# A nanobody against a bacterial acetyltransferase

The target is a bacterial acetyltransferase protein: MNANVITADIRYTDWLISHDPHVPAHWVKRCLSAGEYIITLTDAEPAGFLRYSWFWGVIPYMDMIWVIPQYRRRGIGGLLFQRWETAMREQQATQLMTSSVADEKEPQQFHRSNGFREAGAISFGKFQPQSEVFLIKDL

The starting nanobody, numbered sequentially along its chain, is: EVQLQASGGGLVQAGGSLRLSCAASRSILTMHAMGWYRQAPGKQRELVASIAFLGKKEYPDSVKGRFAISRDNAENTVYLQMNSLKPEDTAVYYCNTESRHLAEFWGQGTQVTVSS

The two are predicted to dock like this:
Amino acid sequence: MNANVITADIRYTDWLISHDPHVPAHWVKRCLSAGEYIITLTDAEPAGFLRYSWFWGVIPYMDMIWVIPQYRRRGIGGLLFQRWETAMREQQATQLMTSSVADEKEPQQFHRSNGFREAGAISFGKFQPQSEVFLIKDL
Amino acid sequence: EVQLQASGGGLVQAGGSLRLSCAASRSILTMHAMGWYRQAPGKQRELVASIAFLGKKEYPDSVKGRFAISRDNAENTVYLQMNSLKPEDTAVYYCNTESRHLAEFWGQGTQVTVSS
């Protein structure tokens, strides 16, 4: 399996709209234009992505990380994260942030294995009754 | 952990209908996507319907026009309405959802058997 990790550009618009349904198509296009998608290519085909944004304009926030089912459990998530962290250090970020739902053990473990620590929790009321745990990593 | 309970399977004659239900142990409003898959003996598991966070629905050609996915956020339940059933629709049907961060959650399967 030949994997490559890059910042996505407009060539991947349709693929991302199809595989990142958590946001509307216009938001996918916005993130693409800002360089806020990192993707993996396996044998020249997209296999997973990481979408991020800039909390307060200065803290990179990992919104979403996803891998196509047949490529899961092969370390691709780690490659996406490592490339993102490297890119954010190159852009002089001093902290990373992410979050996950308090009762989702596997995402919590993924974040801890990547050096995040818990930094608090937010309740979003009716929008999401379960607490969202926020995590940070100092760079 | 998110727990999913699939139900509604059974034996049905060709041309008939069934409605499958997938009840979640918590709110499904913010889930990345929820889907139905099926697996016949000796076959790979295949997607038959998905519904995204924002409501976009997807179906493969083999079931398009016959199957309909829907969700009820107040009941934390996703449904699969299966119409015009064919013997080749015989399979174990599974529901799933995915987190934003590399985790997936599966219900136990429910058997659908379509007799000719």

Every structure and binding effect described here is computed rather than measured.

## Contacts made by CDR3 and CDR1

The first variant carries S99P in the binder's CDR3, where the serine only grazes target M64, E104 and P107. Think of S99P as a predicted downgrade to binding. The variant has no reliable docked arrangement, perhaps because proline restricts the loop's backbone. The starting design remains the incumbent, the best design so far.

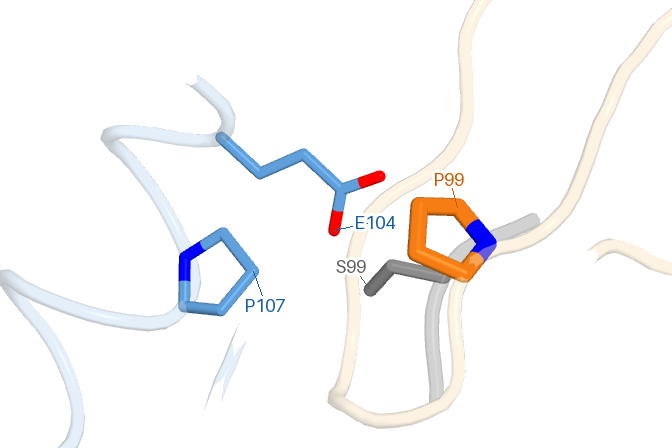
S99P beside target E104 and P107, with the old side chain in gray, the new one in orange and target residues in blue. Here and below, any dashes link polar atoms that lie close in one sampled model; the text goes by what most predictions agree on, which may be fewer bonds.

L102G removes a CDR3 side chain that rests against target I65, W66, V67 and F110. The mutation is predicted to be unfavorable for binding. No dependable complex emerges, and a likely reason is that glycine leaves this hydrophobic patch uncovered.

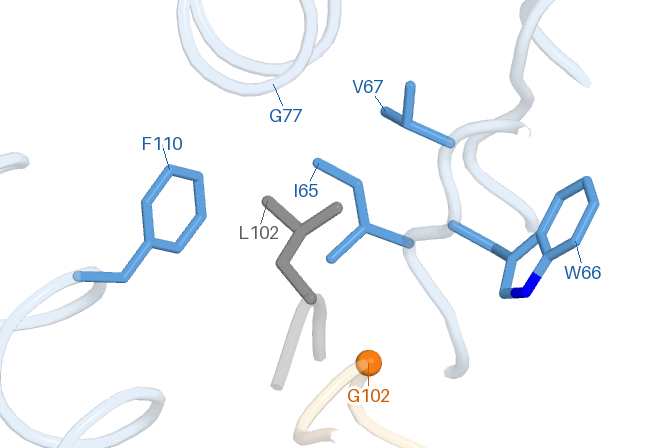
L102G laid onto the earlier design's pose, with target I65, W66, V67 and F110.

In CDR1, R26K replaces an arginine that forms salt bridges with target D103 and E104 and lies against Q130. The variant's predicted affinity sinks below the incumbent's, and its placement is uncertain. Lysine keeps the charge, so the site may need arginine's reach and its broad guanidinium group.

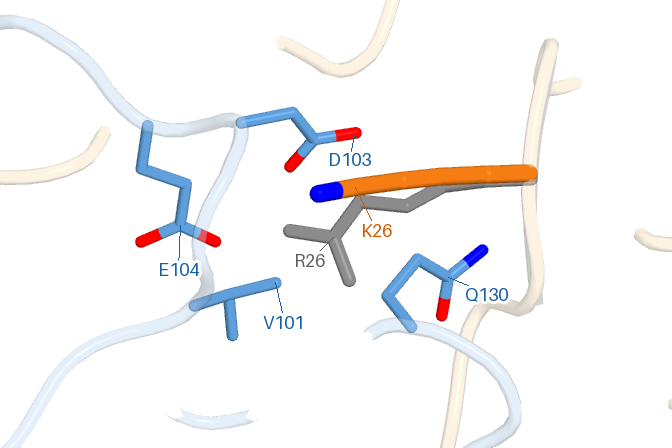
R26K laid onto the earlier design's pose, with target D103, E104 and Q130.

Next door, binder S27 sits against target P129. If you make S27A, modelled binding goes down. With no convincing pose to inspect, the cause is unclear, though alanine offers the target's loop even less surface than serine does.

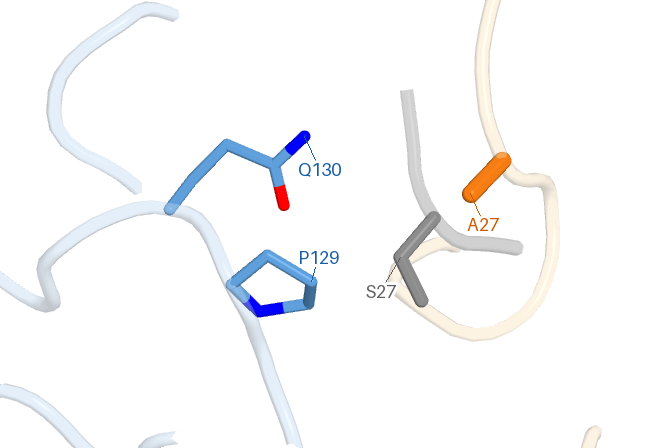
S27A with target P129 and Q130.

## Along the CDR3 loop

S99N returns to the binder serine that brushes target M64, E104 and P107. Think of it as a step down in predicted binding. The complex is again poorly defined. Asparagine and proline are both larger than serine, which suggests that space here is limited.

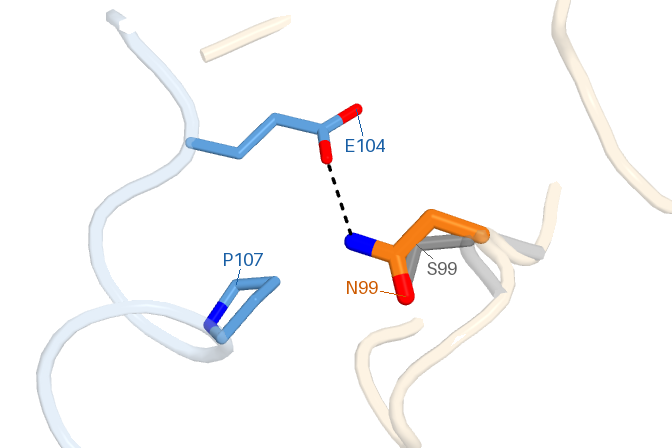
S99N with target E104 and P107.

R100Y changes a binder arginine that touches target H22 and M64, pairs backbone to backbone with I65, and forms a salt bridge with E132. The mutation is computed to be unfavorable for binding, and no trustworthy pose results. Tyrosine could keep the backbone hydrogen bond, but it has no positive charge to offer E132.

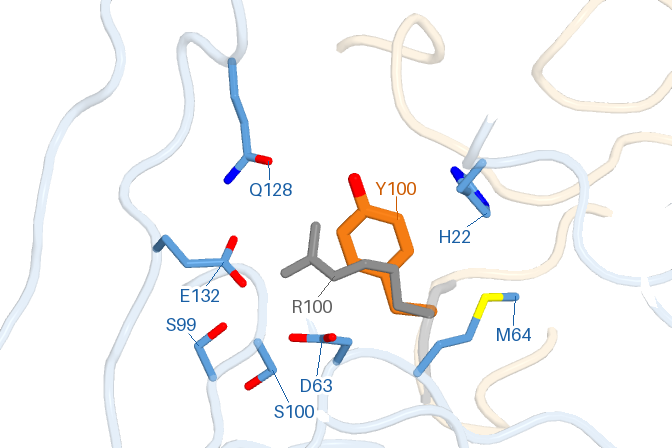
R100Y with target H22, M64 and E132.

F105I alters the end of CDR3, where the phenylalanine leans on target E104. The variant's affinity is expected to fall below the incumbent's, and it finds no settled position on the target. A flat ring may cover this spot better than a branched chain, although that contact alone hardly explains the result.

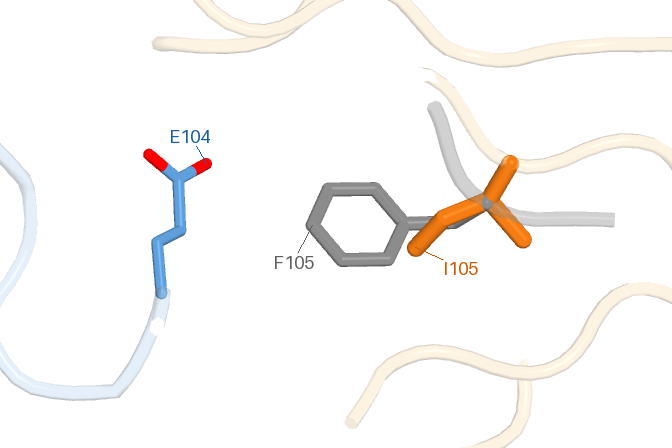
F105I with target E104.

H101D replaces a binder histidine that hydrogen-bonds to target H111 and the backbone of D63 and S99, while nestling against M64, I65, P107 and H111. If you make H101D, predicted binding goes up, and this variant becomes the incumbent. The aspartate hydrogen-bonds to target S100 and H111 and stays against P107 and H111. Binder E1 also gains a hydrogen bond to the backbone of target K105. A compact, strong acceptor apparently suits this site well enough to offset the like charge of nearby target E104.

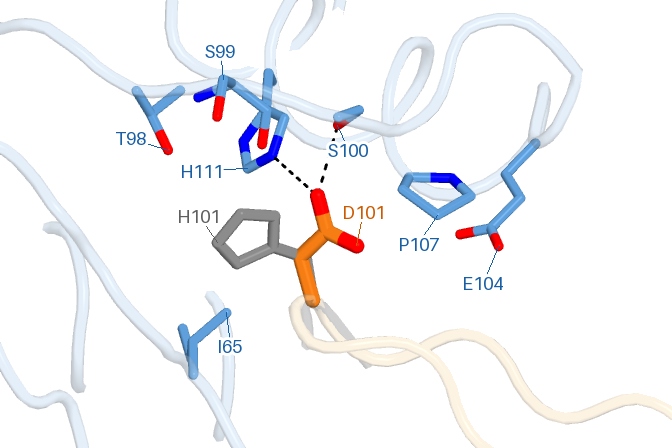
H101D with target S100, E104, P107 and H111.

## The target's loop around P129 and its charged patches

S27W puts a large aromatic group where the binder's serine meets target P129. Think of S27W as a predicted upgrade to binding, and it is carried forward. The tryptophan spreads across target F127, Q128 and P129. That broader contact plausibly outweighs losses elsewhere: binder H32 leaves target P21 and M64, and binder R100 also leaves M64. Together with the alanine result, this suggests that the position rewards added surface.

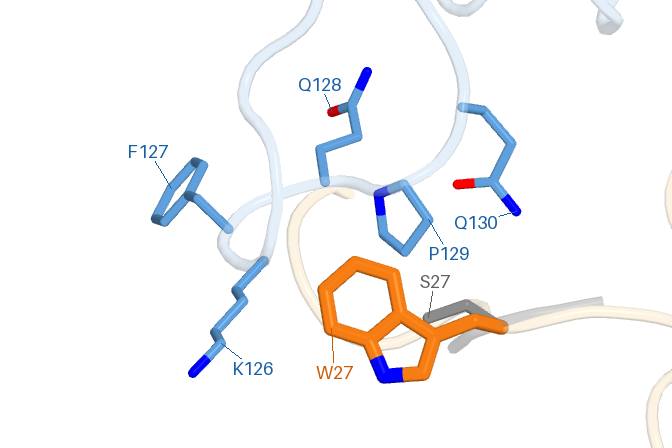
S27W with target F127, Q128 and P129.

E104Y changes the binder's own E104, which lies against target R72 and forms a salt bridge with it. The mutation is roughly neutral for predicted binding, so the incumbent stays. Tyrosine loses the salt bridge but still rests on R72. Contact between the ring and the arginine may compensate, and binder E98 offers R72 another acidic partner.

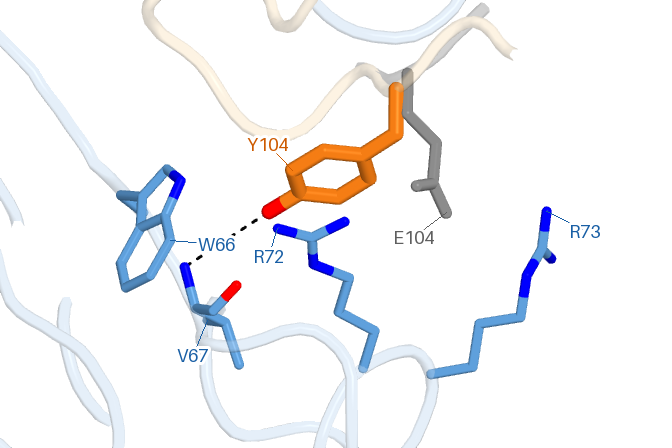
E104Y with target W66, R72 and R73.

R26D reverses the charge of the binder arginine that pairs with target D103 and E104 and touches Q130. The variant's predicted affinity sinks far below the incumbent's, and no credible pose remains. Aspartate would face two acidic residues, so repulsion probably adds to the loss of the salt bridges.

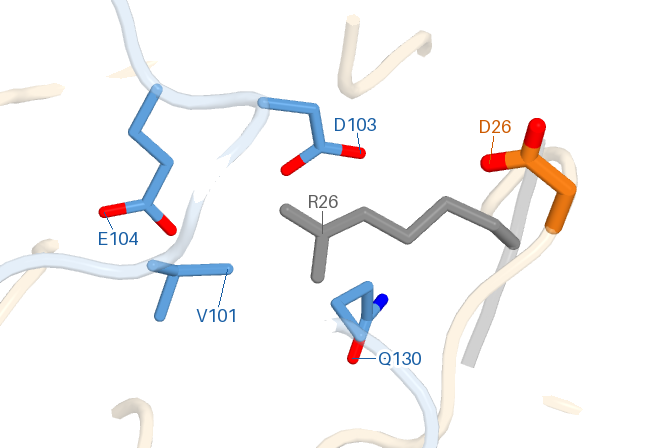
R26D with target D103, E104 and Q130.

D101N swaps acid for amide at the binder residue that hydrogen-bonds to target S100 and H111 and contacts P107. If you make this small change, computed binding drops steeply, and the docking becomes unreliable. Asparagine has nearly the same shape, but it is uncharged and replaces one acceptor oxygen with a donor group. The carboxylate itself therefore seems to matter, and size alone is unlikely to explain aspartate's advantage over histidine.

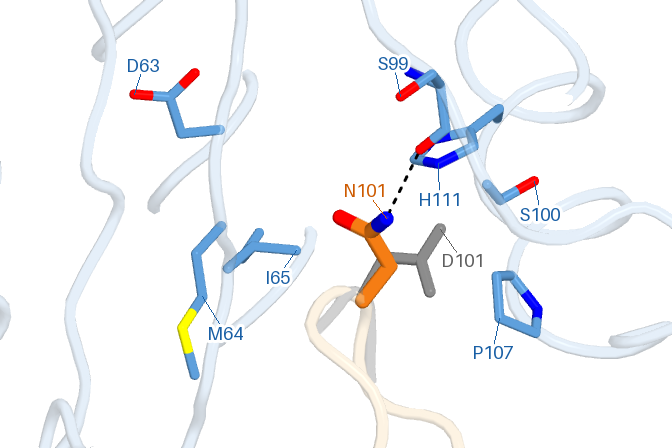
D101N with target S100, P107 and H111.

## Around the target's I17 to P24 segment and M64

In CDR2, K56L replaces a lysine that only skims target I17 and S18. Think of K56L as a downgrade to modelled binding. The leucine contacts target P24, and binder A33 gains a hydrogen bond, involving backbone, to target H22. These new contacts do not explain the decline. A long, positive side chain may simply suit this edge of the interface better.

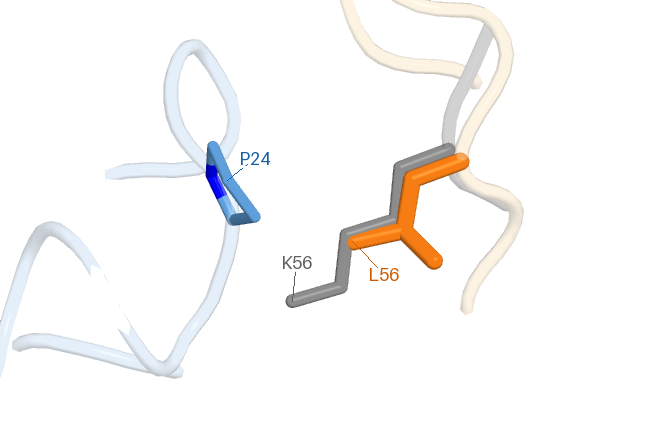
K56L with target P24, the old binder laid onto the new pose.

S99G removes the binder serine's side chain, which in the incumbent lightly touches target E104 and P107. The mutation is predicted to be favorable for binding and joins the incumbent. Glycine itself only grazes target M64, but binder R100 regains its contact with M64, while binder W27 loses target Q128 and binder L102 loses V67. Given the proline and asparagine results, the benefit probably comes from extra room or backbone freedom that lets CDR3 settle.

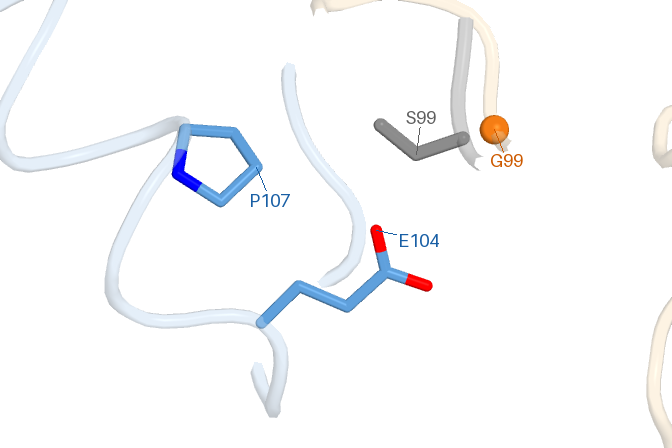
S99G with target E104 and P107.

K56R revisits the binder lysine at the fringe of target I17 and S18. The variant's predicted affinity stays about level with the incumbent's, and the lysine is kept. Arginine hydrogen-bonds to the backbone of both target residues, but such exposed bonds may gain little over bonds to water. Either basic residue fares better here than leucine.

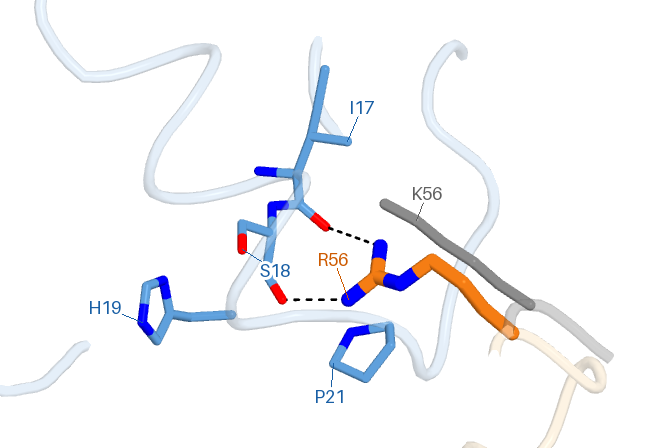
K56R with target I17 and S18.

A33T changes a CDR1 alanine that has no consistent contact with the target. If you make A33T, predicted binding rises, giving a new incumbent. The threonine hydrogen-bonds to target H22. Binder T30 gains a hydrogen bond to the backbone of target F127 and a contact with Q128, and binder H32 gains a hydrogen bond to target E104. Meanwhile, binder E1 loses its backbone pairing with target D103, and binder R100 comes away from M64. The new hydroxyl probably helps to seat CDR1 as a whole.

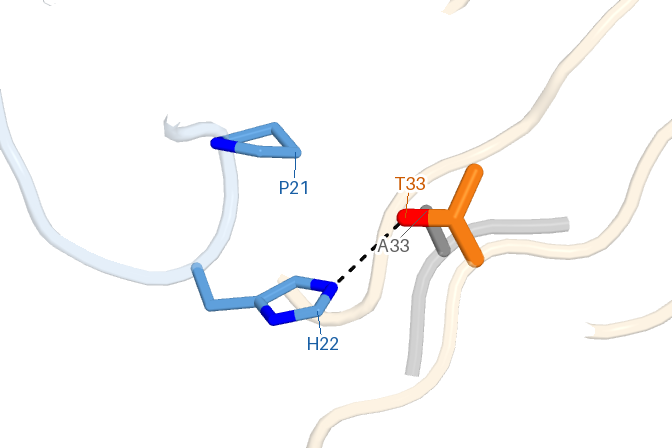
A33T with target P21 and H22.

## What the target wants from a binder

The best design overall combines S27W, A33T, S99G and H101D. Its predicted binding is far better than that of the starting design, and its interface is modelled with confidence.

Its sequence is: EVQLQASGGGLVQAGGSLRLSCAASRWILTMHTMGWYRQAPGKQRELVASIAFLGKKEYPDSVKGRFAISRDNAENTVYLQMNSLKPEDTAVYYCNTEGRDLAEFWGQGTQVTVSS

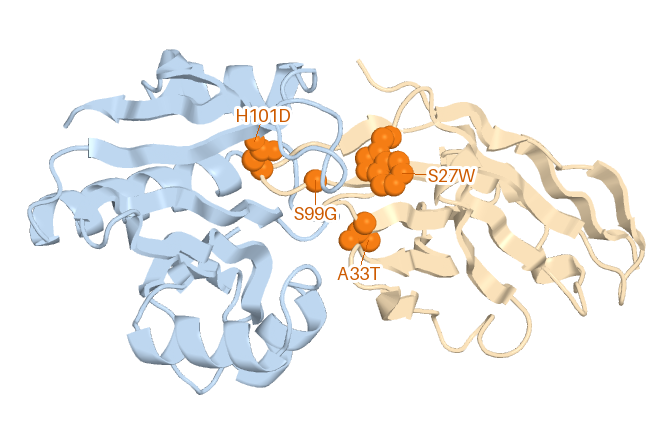
The whole final complex, with the target in pale blue, the binder in pale orange and side chains that differ from the start as orange spheres.

In CDR1, the predictions favor arginine at binder position 26, facing target D103 and E104, and a large aromatic at 27, against target P129. At 33 they favor a small hydroxyl-bearing residue that can reach target H22.

In CDR3, they favor glycine at 99, arginine at 100 for target E132, and aspartate at 101 for target S100 and H111. Leucine at 102 covers target I65, W66 and F110, and phenylalanine at 105 rests on target E104. There is more latitude at binder position 104, which accepts glutamate or tyrosine beside target R72, and at 56 in CDR2, which accepts lysine or arginine.

The predictions argue most strongly against an acid at binder position 26 and an amide at 101. They also disfavor lysine at 26, alanine at 27, leucine at 56, proline or asparagine at 99, tyrosine at 100, glycine at 102 and isoleucine at 105.